The starting design is a 91-residue minibinder that lays its third strand alongside a strand of its target, a DUF4258 domain-containing protein from Bacillaceae.

Target sequence: MFDKKQLKDFMKERFSLTVDTRMIGEETVLLYHEELDESLISKDMLQQLPNPVLFQTYIYNKQSEWIIGVALESETNNPLFLICLKDGERVYSRNLK

Starting binder sequence: MVKFKRLGNDEGFEEFENNEDFKKIVERAIEIFGEDYEVNPVVLIDGKPGVELQPKNKRSVFRKGIDAEDLKDEEAIEEFFAFIKRRLKKR

Predicted complex (target, then binder):
Amino acid sequence: MFDKKQLKDFMKERFSLTVDTRMIGEETVLLYHEELDESLISKDMLQQLPNPVLFQTYIYNKQSEWIIGVALESETNNPLFLICLKDGERVYSRNLK
Amino acid sequence: MVKFKRLGNDEGFEEFENNEDFKKIVERAIEIFGEDYEVNPVVLIDGKPGVELQPKNKRSVFRKGIDAEDLKDEEAIEEFFAFIKRRLKKR
């Protein structure tokens, strides 16, 4: 399961950003494919994701708004896909399967 | 009559379904969001109690948990609702 500790390590490794885990907001969103922004998730990747998609989402606001979404397999909670937004723009994505 | 939804993780479900402090939080969520959302109690994938908000005109849902140790902490409860309000405003 992808958690706040893994998020902290990821942000430092990928973006050289040291985050305070106490300032990380969390939410879970269940989104249907028609609600997903195609500019952020390619059609090829979308075809590999379930419908609806369960996202565990992390929000971190310091100088920029960071939103990290982790798509999860609903029965196992295994991570399928990770997307990172900085101020609303995709700066990273990765198939985690 | 509060029904708990499960997200494939039912550890802690019985712990929270009769918790009076949690029931009050769900009732407040219904008061705040119930005109536009169906509001249900849930236990999230990490085992936290929380609320599920489904817009009455959409199938998608938003879920937010609160730490079990914060169920009597009014400052934490206020931040829980403030967080939800901020996120719904951006959607």

All structures and binding effects described here are computed predictions, not experimental observations.

The backbones of binder Val61 and Arg63 hydrogen-bond to those of target Leu30 and Thr28. In the preceding loop, binder Arg59 and Ser60 reach target Glu34 and Glu35. From the binder's third helix, Phe83 rests on target Gly25 and Glu26, while Arg87 and Lys90 form salt bridges with target Glu27 and Glu65, respectively.

Every substitution is in the binder. Each variant is made from, and compared with, the best design so far, called the parent sequence.

## Variant 1

Problem: What happens when Ser60Leu and Arg63Ser are made together?

Solution: Predicted affinity falls sharply. Leucine cannot replace the hydroxyl of Ser60, which hydrogen-bonds to target Glu35, and serine leaves little side chain beside target Thr28. The variant has no reliably modelled binding position, and either substitution could be responsible.

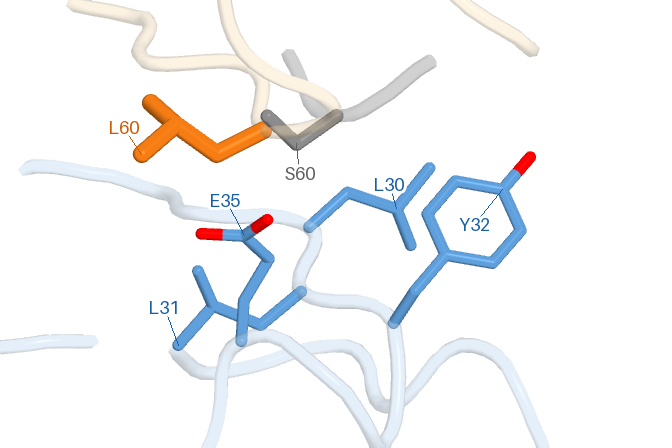
Ser60Leu near target Leu31, Tyr32 and Glu35, with the old side chain gray, the new one orange and target residues blue. The close-ups each come from a single predicted structure, whose polar contacts are dashed; only those that persist from model to model count as bonds in the text.

## Variant 2

Problem: How does the loop substitution Ile45Pro fare?

Solution: It is disfavored by the calculation. Ile45 sits against target Asn77, whereas proline only grazes it. The compact ring probably offers too little reach, and it may also constrain the loop.

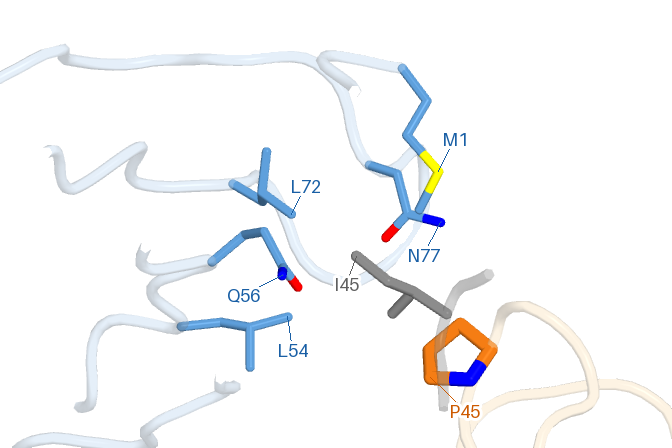
Ile45Pro with target Leu54, Leu72 and Asn77.

## Variant 3

Problem: What follows from combining Asn9Pro with Val61Ser?

Solution: Predicted affinity is essentially unchanged. Binder position 9 has no lasting target contact before or after. Ser61 keeps the hydrogen bond to target Leu30, which joins backbone atoms and does not require valine's side chain.

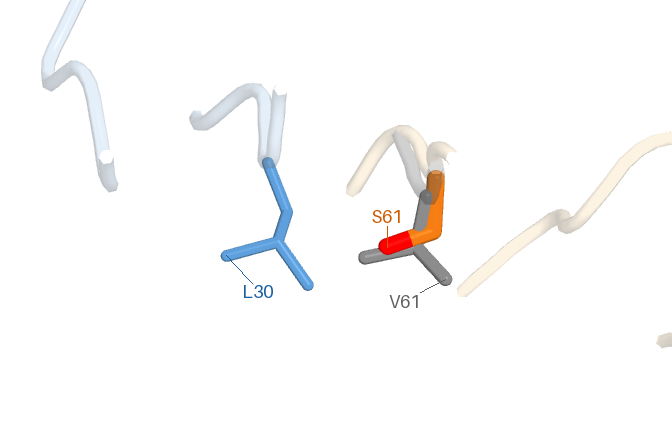
Val61Ser beside target Leu30.

## Variant 4

Problem: What does Asn9Pro do alone?

Solution: The calculation is about neutral. Neither asparagine nor proline engages the target steadily, and this loop appears to tolerate the more rigid residue. The substitution is not carried forward.

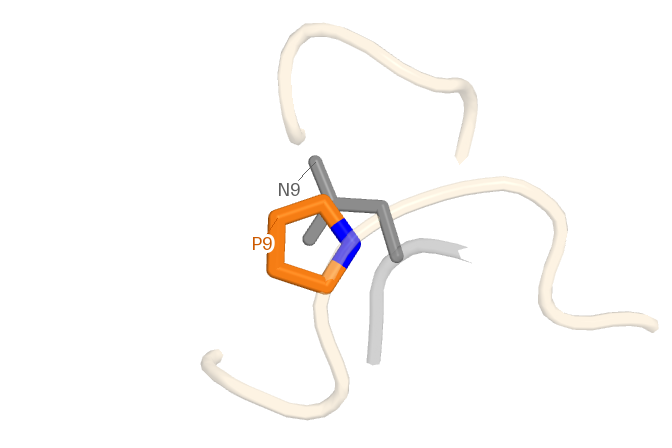
Asn9Pro, with no target residue close enough to draw.

## Variant 5

Problem: How does the third helix respond to Phe83Arg?

Solution: The substitution is expected to reduce affinity greatly. In the parent sequence, phenylalanine covers target Gly25 and Glu26; with arginine, no dependable complex emerges. Glycine leaves its backbone accessible, a surface that plausibly suits an aromatic ring better than a flexible, charged chain.

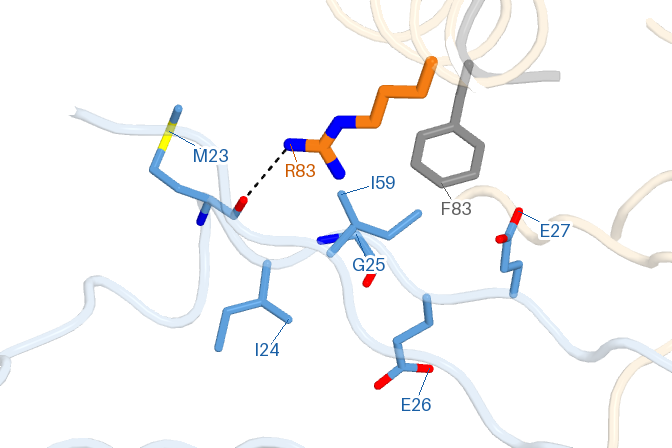
Phe83Arg with target Gly25, Glu26, Glu27 and Ile59.

## Variant 6

Problem: What is the effect of Phe83Asn?

Solution: Predicted affinity again falls steeply, and the binder's placement becomes uncertain. Asparagine is neutral, so charge cannot explain both results at this position. The likelier common cause is removal of the ring from target Gly25 and Glu26.

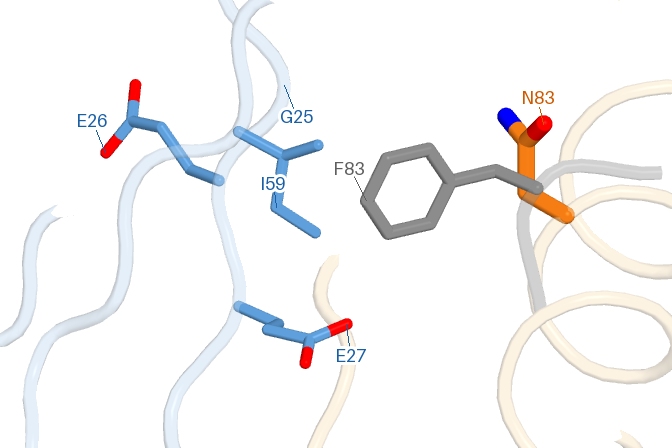
Phe83Asn facing target Gly25, Glu26 and Glu27.

## Variant 7

Problem: What comes of exchanging an acid for its amide in Asp46Asn?

Solution: Predicted affinity falls. Neither loop residue holds a steady target contact, but binder Lys64 loses its hydrogen bond to the backbone of target Glu26. Aspartate may act indirectly, perhaps by helping position that lysine.

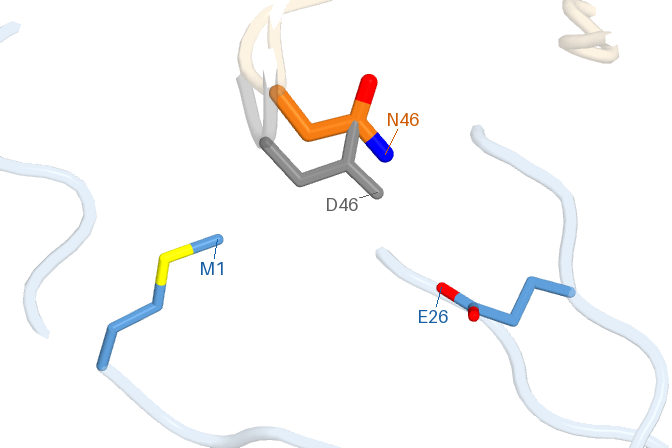
Asp46Asn near target Met1 and Glu26.

## Variant 8

Problem: How does Asp46Leu compare with the parent sequence?

Solution: It is strongly disfavored by the calculation, which finds no convincing arrangement of the complex. Direct contacts do not explain this, since Asp46 has no persistent partner on the target. Both replacements suggest a supporting role for aspartate within the binder.

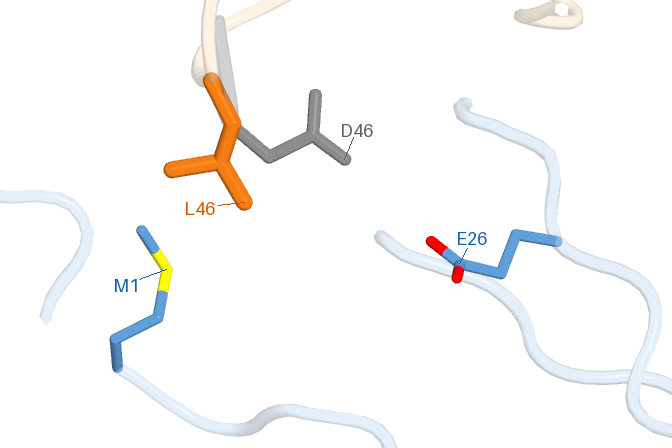
Asp46Leu with target Met1 and Glu26.

## Variant 9

Problem: What happens when Glu38Tyr and Arg63Met are made together?

Solution: Predicted affinity rises sharply, and this variant becomes the parent sequence. Met63 preserves the backbone hydrogen bond to target Thr28 and also packs against that residue. Position 38, in the binder's first strand, makes no steady target contact in either form. The contacts point toward methionine, but this pair alone cannot assign the credit.

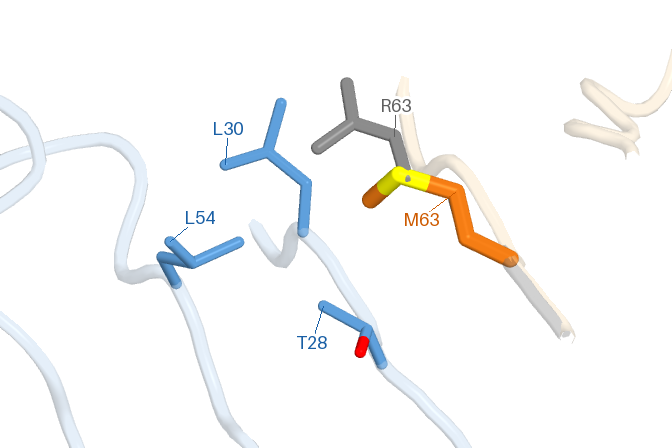
Arg63Met with target Thr28, Leu30 and Leu54.

## Variant 10

Problem: With Tyr38 retained, what does the reversal Met63Arg do?

Solution: It is expected to reduce affinity greatly, which isolates Met63 as important. Here arginine both bonds to and packs against target Thr28, and binder Ser60 gains contact with target Leu31, so the contacts alone do not explain the loss. Uncharged methionine may better suit the nonpolar surroundings of target Leu30 and Leu54.

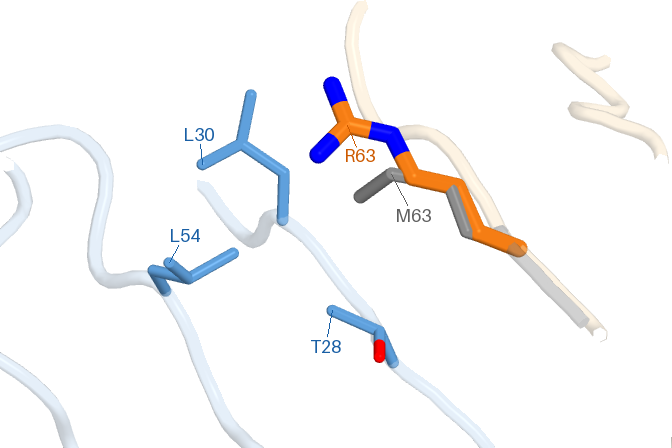
Met63Arg near target Thr28, Leu30 and Leu54.

## Variant 11

Problem: How does the loop substitution Arg59Lys fare?

Solution: Predicted affinity holds about level, and Arg59 stays. Lysine maintains the packing with target Tyr32 and the salt bridge to target Glu34, so either long, positive side chain seems to serve. New hydrogen bonds from the backbones of binder residues 59 and 60 to target Glu35 bring no evident advantage.

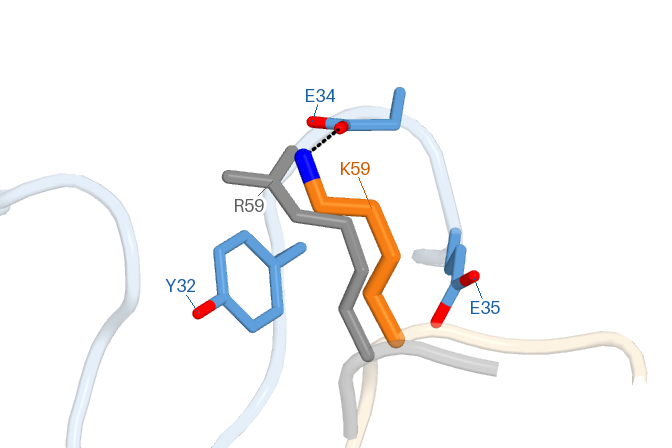
Arg59Lys with target Tyr32, Glu34 and Glu35.

## Variant 12

Problem: What follows from Phe83Leu?

Solution: The calculation strongly disfavors it. Leucine does not sustain the contacts with target Gly25 and Glu26, and binder Lys64 also stops packing against Glu26. Hydrophobicity alone seems insufficient; the ring's breadth and flat shape probably matter.

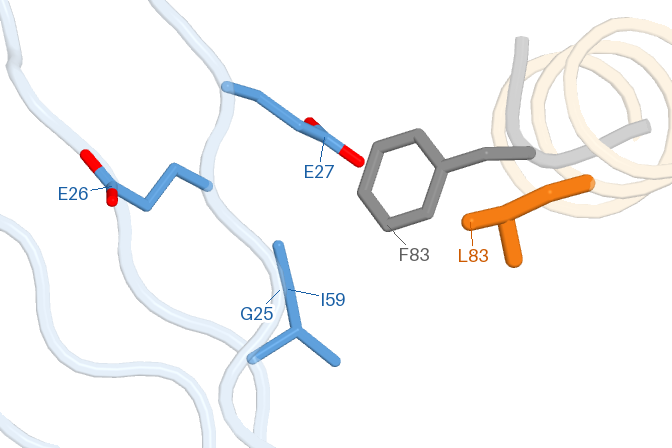
Phe83Leu opposite target Gly25, Glu26 and Ile59.

## Variant 13

Problem: What is the combined effect of Ser60Trp and Met63Asn?

Solution: Predicted affinity falls a long way. Trp60 lies against target Leu31 and Glu35 but gives up serine's hydrogen bond to the latter. Asn63 keeps the backbone bond to target Thr28 without methionine's packing, and the binder shifts on the target. Added bulk, lost packing or both could be the cause.

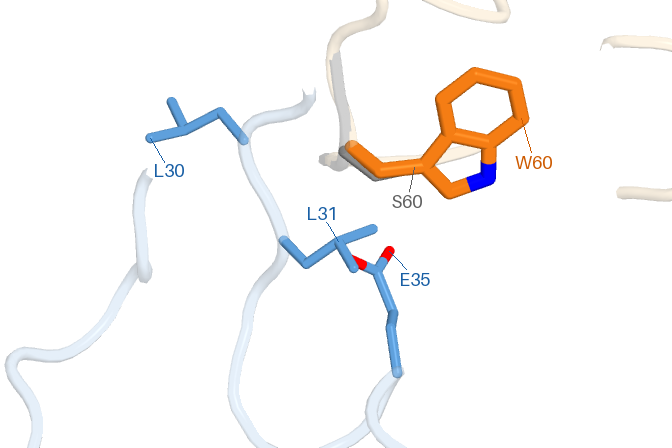
Ser60Trp with target Leu30, Leu31 and Glu35.

## Variant 14

Problem: How do Leu7Gln and Arg87His perform together?

Solution: The pair is expected to reduce affinity substantially. In the parent sequence, loop residue Leu7 touches target Leu54, a nonpolar contact that glutamine loses. His87 still packs against target Glu27, but a hydrogen bond replaces the salt bridge and contact with target Ile59 disappears, consistent with a shorter, mostly neutral side chain. The two effects cannot be separated.

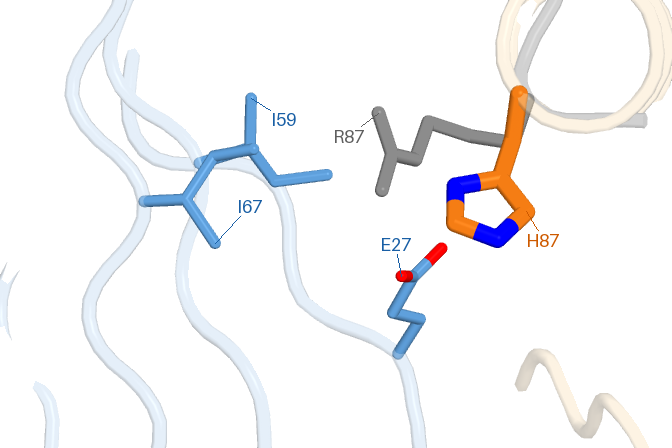
Arg87His near target Glu27, Ile59 and Ile67.

## Variant 15

Problem: What does Met63Ser do in the paired strand?

Solution: Predicted affinity falls sharply. Serine retains the backbone pairing and adds a hydrogen bond to the backbone of target Thr28, while binder Leu7 gains contact with target Leu30. These additions apparently cannot make up for methionine's lost packing.

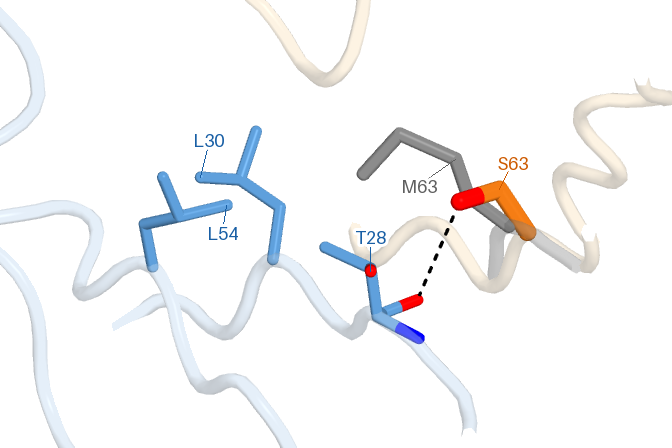
Met63Ser beside target Thr28, Leu30 and Leu54.

## Variant 16

Problem: What is the outcome of Met63Val?

Solution: Valine is heavily disfavored by the calculation, and the binder cannot be placed with confidence. Although nonpolar, valine is short and branches next to the backbone. It probably cannot extend over target Thr28 as methionine does.

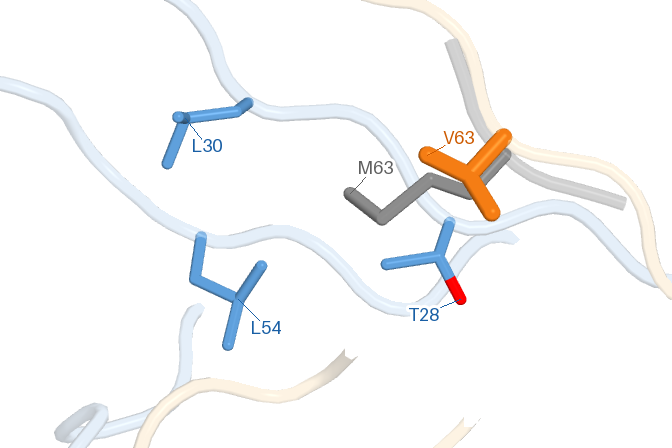
Met63Val with target Thr28, Leu30 and Leu54.

## Variant 17

Problem: What comes of exchanging positive side chains in Lys64Arg?

Solution: The exchange is expected to reduce affinity. Arginine keeps the hydrogen bond to the backbone of target Glu26 but loses lysine's packing against that residue. With charge conserved, the broader guanidinium group may simply fit less well.

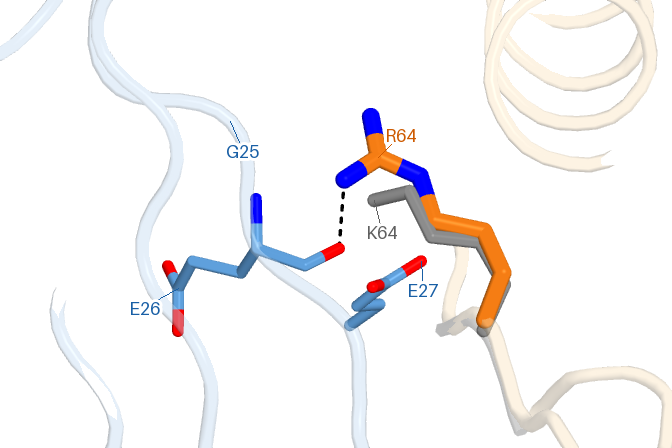
Lys64Arg near target Gly25, Glu26 and Glu27.

## Variant 18

Problem: What does Val61Ser do alone in the current parent sequence?

Solution: It is expected to enhance affinity and is carried forward. The backbone bond to target Leu30 persists while neighboring contacts change. Binder Lys58 now packs against target Glu35, the Arg59 backbone hydrogen-bonds to that glutamate, and binder Ser60 meets target Leu31. Meanwhile, binder Phe62 and Lys64 lose their packing with target Glu27 and Glu26, respectively.

Serine may let the adjoining loop settle closer. The same substitution is neutral alongside Asn9Pro in the starting design, so its value seems to depend on the surrounding sequence.

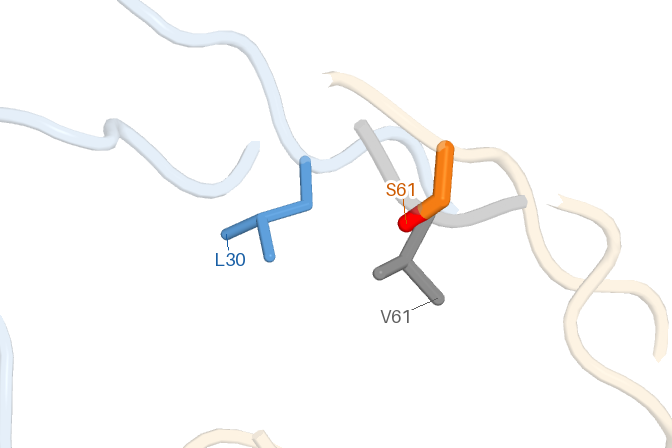
Val61Ser next to target Leu30.

## Variant 19

Problem: What follows from combining Lys58Ser with Phe83Ser?

Solution: Predicted affinity falls. Ser58 trades packing against target Glu35 for a hydrogen bond, while Ser83 loses hold of target Gly25 and Glu26. Binder Lys64 gains packing and a salt bridge with target Glu27. However, the Arg59 backbone bond to target Glu35 disappears, as does the packing of binder Phe62 and Arg87 against target Val29 and Ile59. Removal of the ring is a plausible cause given the other replacements of Phe83, though it is not isolated here.

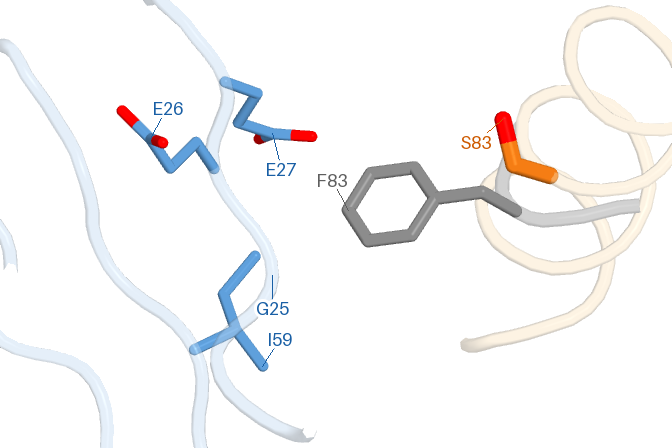
Phe83Ser with target Gly25, Glu26, Glu27 and Ile59.

## The resulting design

The best design overall is variant 18, which carries Glu38Tyr, Val61Ser and Arg63Met. Its predicted affinity is far above that of the starting design, and its interface is modelled with confidence.

Final binder sequence: MVKFKRLGNDEGFEEFENNEDFKKIVERAIEIFGEDYYVNPVVLIDGKPGVELQPKNKRSSFMKGIDAEDLKDEEAIEEFFAFIKRRLKKR

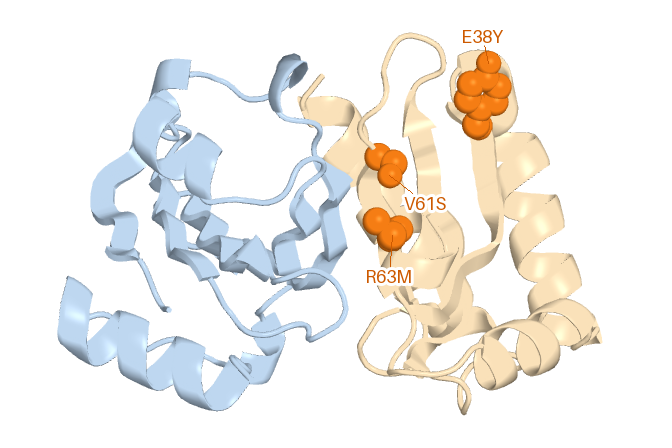
The final complex, with the target pale blue, the binder pale orange and side chains that differ from the start as orange spheres.

## What this target wants

The predictions favor a binder strand that pairs with target Thr28 and Leu30 through its backbone. At binder position 63, long, uncharged methionine is strongly preferred to arginine, serine or valine. With Met63 and Tyr38 present, serine is favored over valine at 61, and lysine over arginine at 64.

In the binder helix, the calculation favors aromatic Phe83 over target Gly25 and Glu26; every variant replacing it is disfavored. Positive side chains complement the target's acids: binder Arg87 pairs with Glu27 and Glu65, binder Lys90 with Glu65, and either arginine or lysine at binder position 59 with Glu34.

In the binder loops, the predictions support keeping Ile45 against target Asn77 and retaining Asp46, despite its closeness to the like charge of target Glu26. Small, hydrogen-bonding Ser60 and nonpolar Leu7 also appear worth keeping, although their replacements, like that of Arg87, occur only in paired substitutions. The changes to avoid most, by these predictions, are shortening or charging residue 63, removing the ring at 83, and putting leucine in place of Asp46.